Side-chain changes in a minibinder against the YcgL domain of Noc_2718

The target is the YcgL domain of Noc_2718, a putative HAD-like hydrolase from Nitrosococcus oceani. Its site consists of an exposed strand, the loop that follows it, and neighbouring helices and loops bearing nonpolar and charged side chains.

Target sequence: QSCAIYRSCKRNDSYLYVESQDDFSRVPGKLLEMLGKLEFVMRLELRPEISLAQANTREVMQMLREKGYFLQLSSREYRRS

Starting binder, 83 residues: MSEELLRELEAVERRLIREGFNILRFRVAPDPDDPSSVYITVSMITKDGDEVWFPIIFSALSPNLVEEAYEEIKEILEELNAN

Here is the predicted structure of the unmutated complex.
């Protein structure tokens, strides 16, 4: 499962995963408005054994298949650590 | 995670529902690989009829976890219900 990872410039420590780079067609518009400008971080080939810093890999893969995106948010207090 | 903390977090969901948010799911799940982290997964139907879904990661060690979760989740839901 390939994916492209973006970081929100507006919401610190918030990451959006999509199936392919530059394709946000499956992301609800209100989520895109909330995230504001997105900064490309990396492409990644997901496999169940890959460890993600702030997300469950199997859940990310499932949501990418089912919804076309996975959005991981962090609380303000969590970001300070 | 204590049963009291779970009960308090469940009260956050009920409070948000009383305030008018159409919440479909509200799940609290500790990170099995990092007990200092907890995910709260929220799913809602917006006023425009769109389903939105996201997990938010919090520090399970935060002394203000319950209030923090309420305030931050509410801010997100209000923004998603804008317009």
């Amino acid at each position: 499962q390939s994916c492209a990872i973006y970081r929100s410039c507006k919401r610190n420590d918030s990451y959006l995963y999509v199936e392919s780079q530059d394709d946000f067609s499956r992301v609800p518009g209100k989520l895109l408005e909330m995230l504001g400008k997105l900064e490309f971080v990396m492409r990644l080939e997901l496999r169940p054994e890959i460890s993600l810093a702030q997300a469950n890999t199997r859940e990310v893969m499932q949501m990418l298949r089912e919804k076309g995106y996975f959005l991981q948010l962090s609380s303000r207090e969590y970001r300070r650590s | 995670m204590s049963e009291e903390l779970l009960r308090e977090l469940e009260a956050v969901e009920r409070r948000l529902i009383r305030e008018g948010f159409n919440i479909l799911r509200f799940r609290v799940a500790p990170d099995p690989d990092d007990p200092s982290s907890v995910y709260i997964t929220v799913s809602m139907i917006t006023k425009d009829g769109d389903e939105v879904w996201f997990p938010i990661i919090f520090s399970a060690l935060s002394p203000n976890l319950v209030e923090e979760a309420y305030e931050e989740i509410k801010e997100i839901l209000e923004e998603l219900n804008a317009n």

The binder's third strand pairs with the target backbone at Leu73 and Ser75, while its second helix lies against target Leu31, Met34 and Arg76. All structures and binding outcomes described here are computed, and none has been checked by measurement. Each mutant is built on, and compared with, the best design so far, initially the starting binder.

Together, S37L, F54I and E75D leave the binder's predicted hold on the target about as it was. Binder Leu37 replaces a hydrogen bond to target Tyr78 with packing, Ile54 keeps target Leu73 but loses Leu71, and the shorter Asp75 still forms a salt bridge with target Arg76. The changes are not kept.

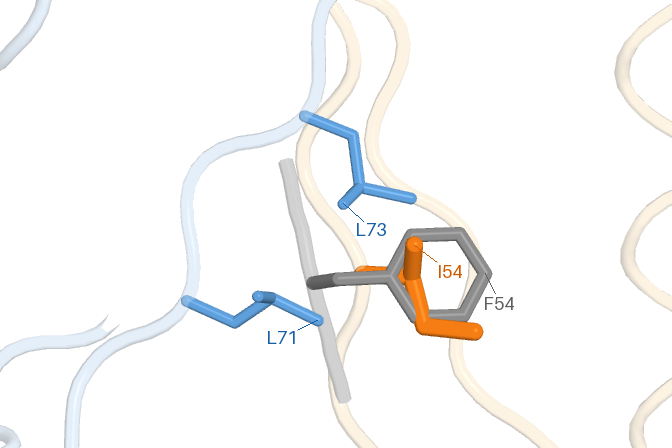
F54I beside target Leu71 and Leu73, with the old side chain gray, the new one orange and target residues blue, as in all close-ups. Here and below, any dashes link polar atoms that lie close in one sampled model; the text follows the consensus of the predictions, so the two can differ.

Introduced into the binder, E51Q, I57W and E79Y give a predicted affinity that is severely compromised. The two glutamates originally pair with target Lys67 and Lys10, and binder Ile57 sits within the strand pairing. The mutant cannot be placed reliably on the target, so lost charge pairs and crowding by tryptophan are only possible explanations.

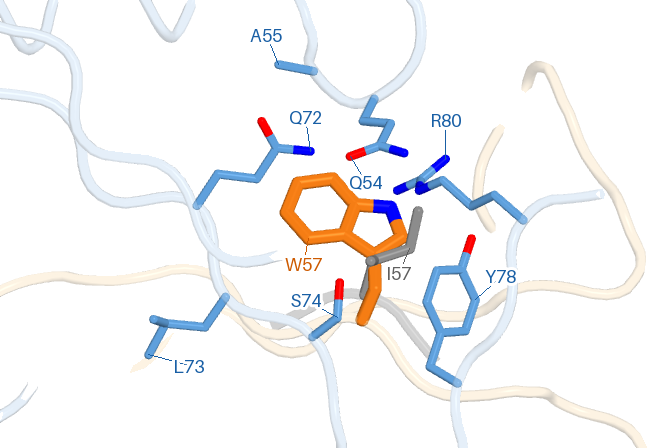
I57W among target Gln54, Gln72, Leu73, Ser74 and Tyr78.

For this binder, I57M alone is predicted to hinder binding. Methionine keeps the backbone hydrogen bonds to target Leu73 and Ser75 and the contact with Tyr78, but lies against Gln72 instead of Ser74. Isoleucine branches close to the backbone and favors an extended strand, so it may support this segment better than flexible methionine.

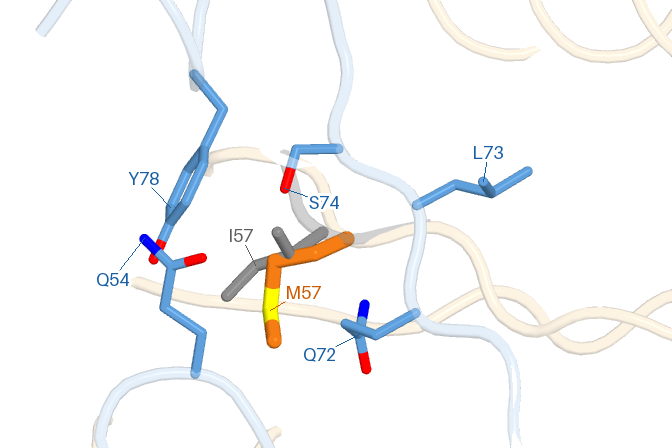
I57M with target Gln72, Leu73, Ser74 and Tyr78.

When it comes to D48W, P55Y, F58S and S59Y, modelled binding gets worse. Binder Tyr55 adds a backbone hydrogen bond to target Leu71, Trp48 rests on target Lys30, and Tyr59 reaches target Gln54 and Tyr78. However, the packing of binder Phe58 on target Ser75 disappears, and binder Trp53 loses target Glu59 and Phe70. These losses may outweigh the gains, but no single change can be blamed.

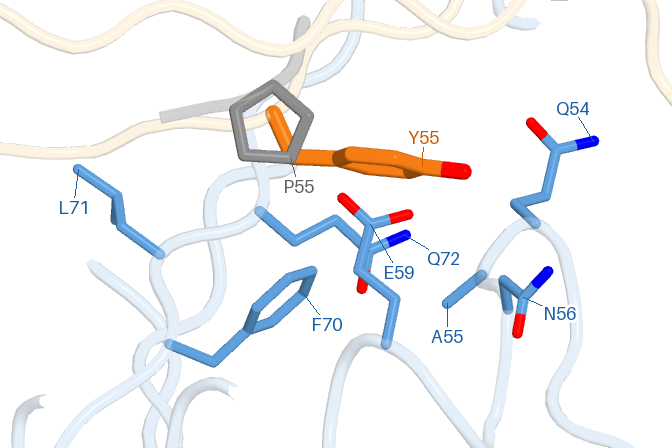
P55Y with target Glu59, Phe70, Leu71 and Gln72.

For the A82Q mutant, predicted binding persists essentially unchanged. This residue near the binder's end bonds to target Lys30 through its backbone, which alanine and glutamine can do equally well. The starting binder remains the best design so far.

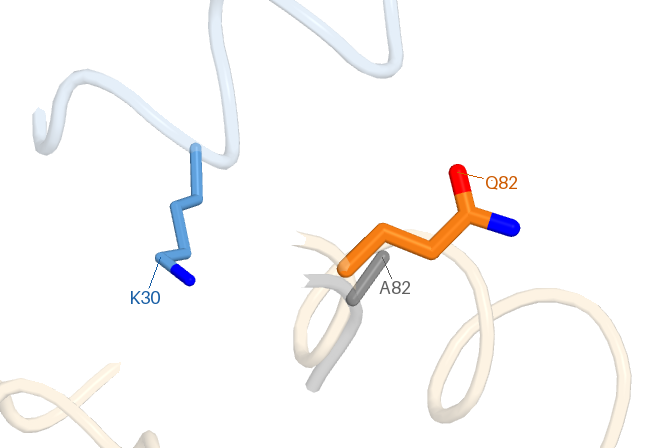
A82Q next to target Lys30.

With S37V, S43D and P55Q swapped in, the design ends up a stronger binder in the prediction, and all three are carried forward. Unlike proline, binder Gln55 has a backbone NH, and it extends the strand pairing to target Leu71 while also hydrogen bonding to target Glu59 and Gln72. Binder Asp43 brings a negative charge near target Lys67, Trp53 gains contacts with target Lys67 and Tyr69, and Val37 gives up the hydrogen bond to target Tyr78. Fuller pairing plausibly contributes, although the same backbone bond did not rescue the mutant containing P55Y.

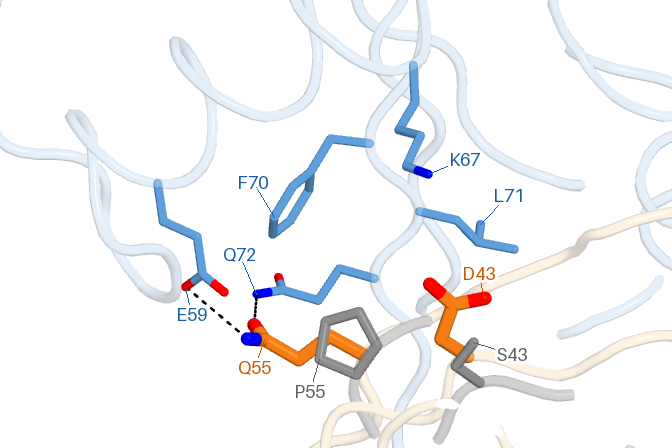
P55Q and S43D with target Glu59, Lys67, Phe70, Leu71 and Gln72.

The set W53R, I57T, E75D and L80E leaves the predicted hold far looser. Binder Arg53 retains target Met63 but loses the tryptophan's packing on Lys67, Tyr69 and Phe70. Binder Thr57 no longer reaches target Gln54, Glu80 stops packing against target Lys30, and Asp75 this time loses the salt bridge to target Arg76. Removing nonpolar contact at several places at once is a likely cause.

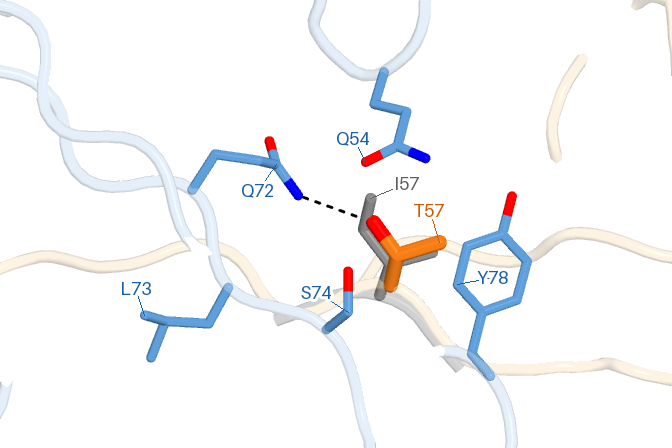
I57T with target Gln54, Gln72, Leu73 and Tyr78.

Introduced together, T41K, W53M and I56H give a computed affinity that is conserved, and they are not kept. Binder Met53 still covers target Met63 and Lys67, His56 lies along target Leu73 to Ser75, and Lys41 only grazes target Met63. An aromatic ring at binder position 53 thus seems dispensable here, though new salt bridges to target Glu59 and Lys30 may compensate.

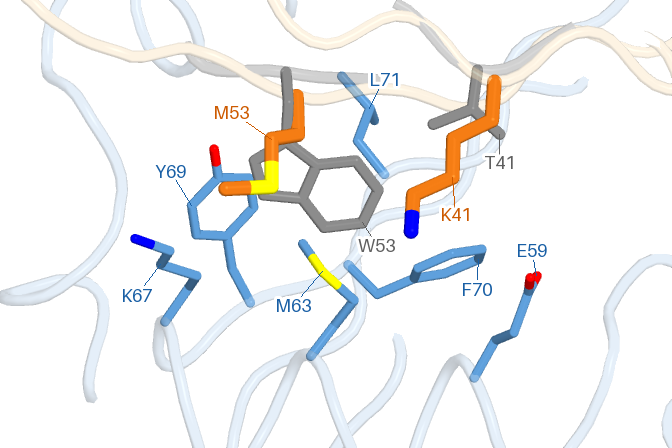
W53M and T41K with target Glu59, Met63, Lys67, Tyr69 and Phe70.

The combination of L6I, W53F and I56R is expected to hinder binding. Binder residue 6 stays out of contact, and Phe53 keeps the tryptophan's packing partners while losing its side-chain hydrogen bond to target Tyr69. Binder Arg56 trades packing on target Ser74 for a hydrogen bond to Ser75, and its neighbour Ile57 loses its backbone bonds to target Ser75 and its contact with Tyr78. This suggests that one end of the strand pairing frays.

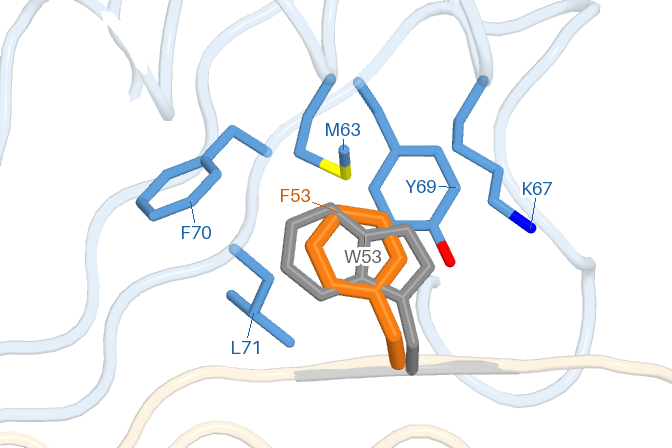
W53F with target Met63, Lys67, Tyr69 and Phe70.

In the case of E68R, predicted binding gets better, and the mutant becomes the best design so far. The original glutamate on the binder's second helix lies against target Glu77, another acid. Arginine keeps that contact and adds a salt bridge, so charge complementarity probably explains the gain in this background.

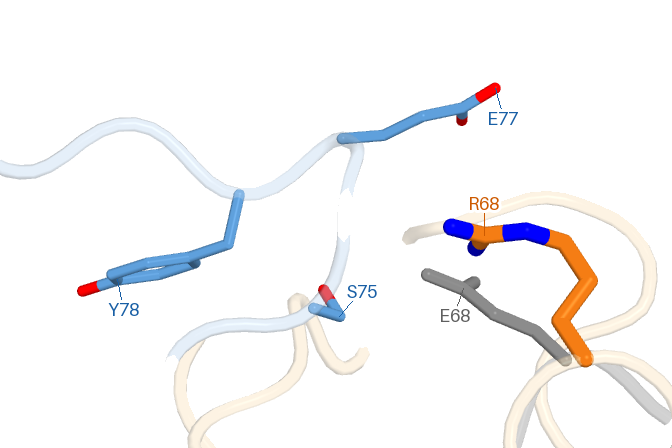
E68R with target Ser75, Glu77 and Tyr78.

For the mutant with A29Q, D50E, E51D and R68E, modelled binding deteriorates. The longer binder Glu50 reaches target Pro28 and the backbone of Gly29, Asp51 keeps the salt bridge to target Lys67, and Gln29 only brushes target Glu59. Binder Glu68 again puts like charge beside target Glu77, which may contribute, as may lost hydrogen bonds from binder Trp53 and Gln55.

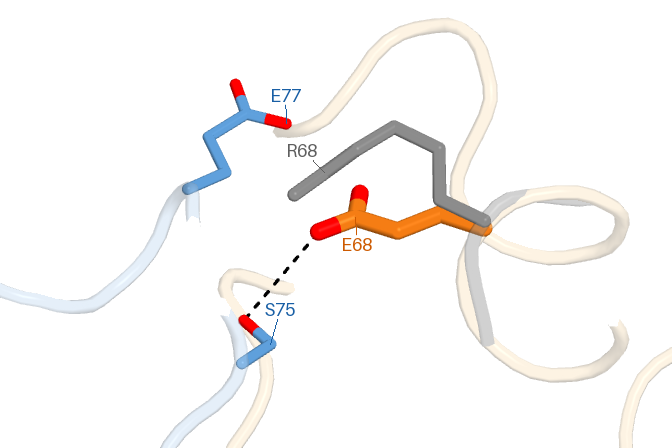
R68E with target Ser75 and Glu77.

Swapping in A29Q, D50E, E51D and S59N gives a design predicted to bind much like the best so far, and it is not retained. The three changes shared with the preceding mutant make the same contacts, and binder Asn59 settles against target Tyr78. The comparison points to the loss of binder Arg68 as the earlier liability, although S59N also differs.

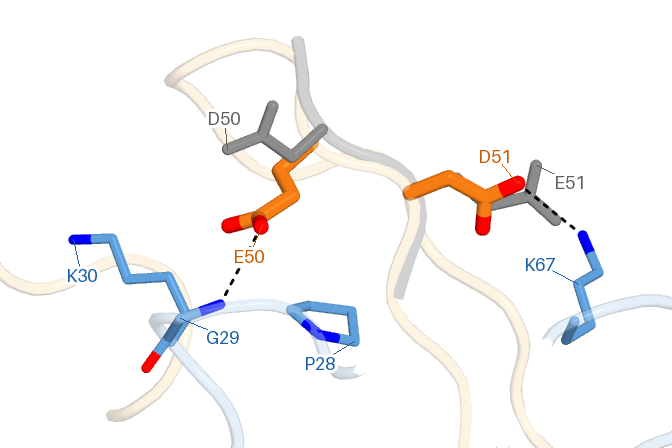
E51D and D50E with target Pro28, Gly29, Lys30 and Lys67.

Together, T41S, D50E, S59N and R68E leave the predicted hold tighter, and all four are carried forward. Where aspartate only skimmed target Lys30, binder Glu50 packs against target Pro28 and hydrogen bonds to the backbone of Gly29 and Lys30. These begin a target helix, where free NH groups suit a carboxylate. Binder Ser41 and Asn59 make marginal contact, and Glu68 forfeits the salt bridge to target Glu77. Since D50E also occurs in two mutants that do not improve, the contacts do not fully explain this gain.

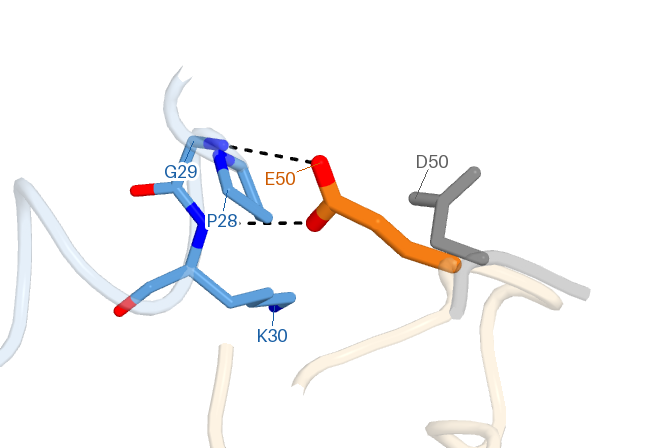
D50E with target Pro28, Gly29 and Lys30.

Introduced into this design, D43E, E51D and W53F give a predicted affinity that is conserved, and they are not kept. Both acids still pair with target Lys67, whose flexible side chain apparently accommodates either length. Phenylalanine covers target Met63, Lys67 and Phe70 as tryptophan does.

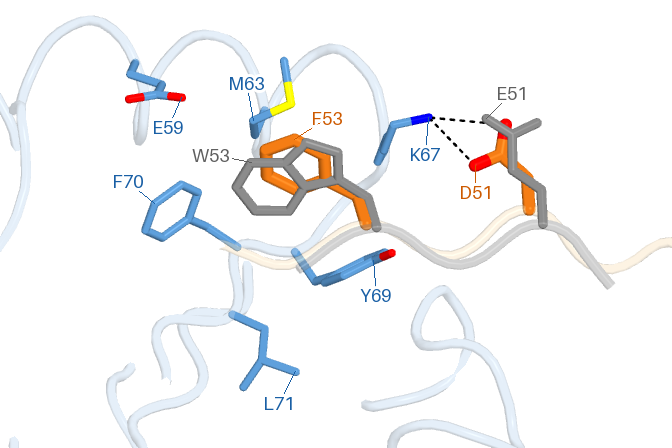
W53F and E51D with target Met63, Lys67, Tyr69 and Phe70.

For this binder, R27K, W53F and I56M are predicted to hinder binding. Binder Phe53 and Met56 keep their predecessors' partners, Lys27 loses a glancing contact with target Glu59, and binder Tyr39 leaves target Gln54. The contacts offer little explanation. As the preceding mutant tolerates W53F, suspicion falls on R27K or I56M.

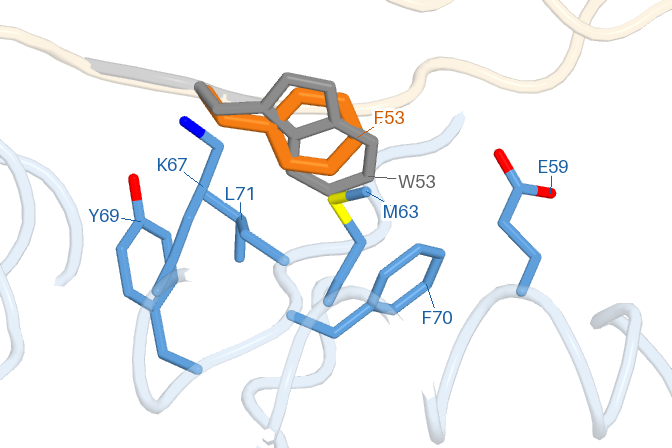
W53F with target Glu59, Met63, Lys67 and Phe70.

When it comes to E51D, Q55M and E72Q, computed binding stays about where it was, and the changes are dropped. Binder Met55 loses the hydrogen bonds to target Glu59 and Gln72, but packs against Phe70 and Gln72 and keeps the backbone pairing. That pairing may therefore matter more than side-chain polarity. Binder Asp51 still pairs with target Lys67, and binder Gln72 adds a hydrogen bond to target Glu77.

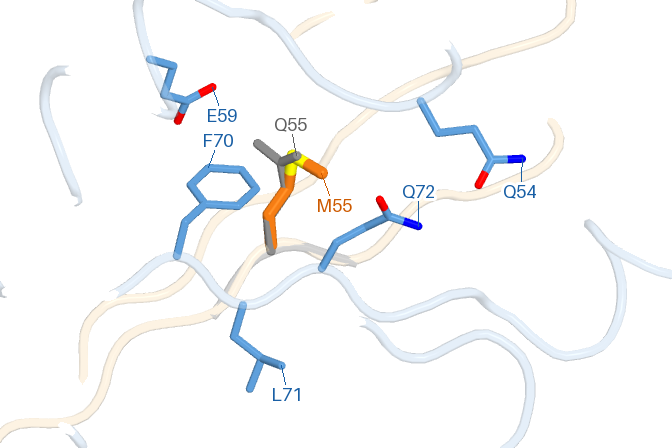
Q55M with target Glu59, Phe70, Leu71 and Gln72.

For the mutant with W53F, L61F, L77I and A82S, binding is expected to persist largely unchanged, and none is kept. Binder Phe53 again preserves the packing, and binder positions 61 and 77 make no lasting target contact. Binder Ser82 loses the backbone bond to target Lys30 with no evident net cost.

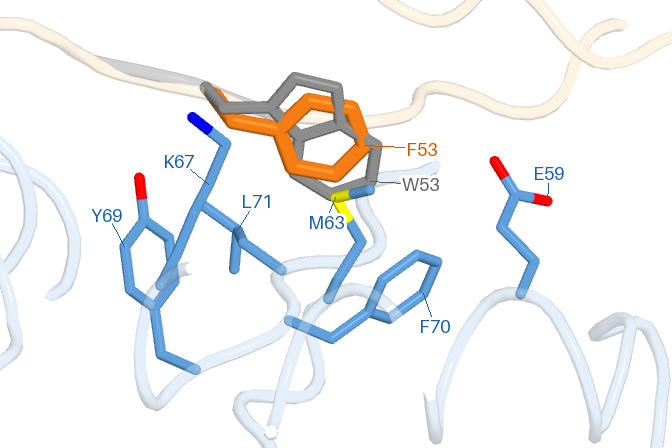
W53F beside target Met63, Lys67, Tyr69 and Phe70.

With Y39L, T46Y and E51R swapped in, the mutant is predicted to bind much like the best design so far, which stays in place. Binder Leu39 largely withdraws from target Gln54, and Arg51 puts like charge beside target Lys67, which loses its salt bridges to binder positions 43 and 51. Binder Tyr46 gains packing on target Lys30, while Glu50 loses target Pro28 and Gly29. The contacts do not explain why so many losses are tolerated.

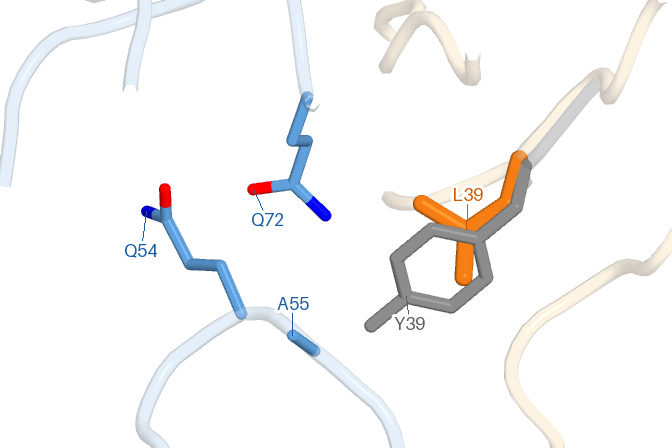
Y39L with target Gln54, Ala55 and Gln72.

The set D33E, E51D and W53F leaves the modelled hold about as it was and is not adopted. Binder residue 33 lies in a loop without stable target contact, Asp51 maintains the salt bridge to target Lys67, and Phe53 still rests on target Met63, Lys67 and Phe70.

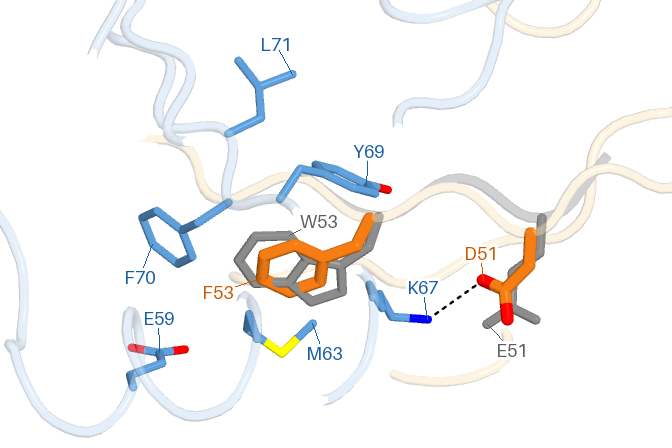
W53F and E51D beside target Met63, Lys67 and Phe70.

The best design overall carries S37V, T41S, S43D, D50E, P55Q and S59N, with binder position 68 back at its original glutamate. It is predicted to bind far better than the starting binder, and its interface is modelled with confidence.

Final sequence: MSEELLRELEAVERRLIREGFNILRFRVAPDPDDPSVVYISVDMITKDGEEVWFQIIFNALSPNLVEEAYEEIKEILEELNAN

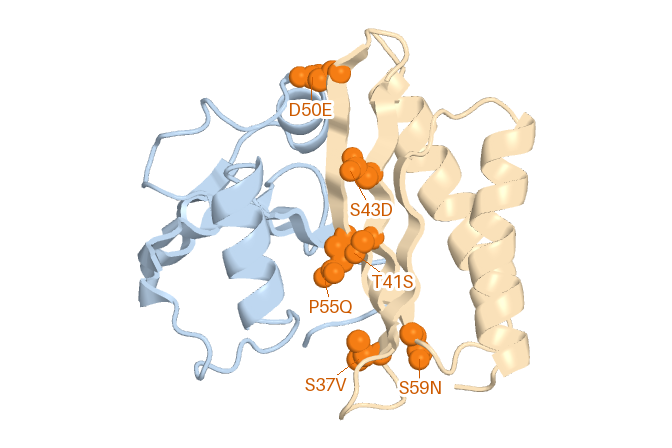
The final complex, with the target pale blue, the binder pale orange and side chains that differ from the start as orange spheres.

The predictions favor a binder whose third strand pairs fully with target Leu71, Leu73 and Ser75. At binder position 55 they favor a residue with a backbone NH, with glutamine and methionine faring similarly. Isoleucine is preferred at binder position 57, where every mutant with a replacement does worse. It is also the safest choice at position 56, where histidine is tolerated but arginine and methionine occur in poorer mutants. Binder position 53 suits a large nonpolar side chain over target Met63 and Lys67, whether tryptophan, phenylalanine or methionine.

Around this core, the favored design has binder Glu50 at the start of the target helix at Gly29, Ile76 and Leu80 packed against the target, and acids facing target Lys10, Lys67 and Arg76, although the Lys67 salt bridges appear dispensable. Arginine at binder position 68 helps predicted binding as a single change but is not required. The predictions argue against disturbing the strand pairing around binder Ile57, and against replacing several nonpolar interface residues with polar or charged ones at once.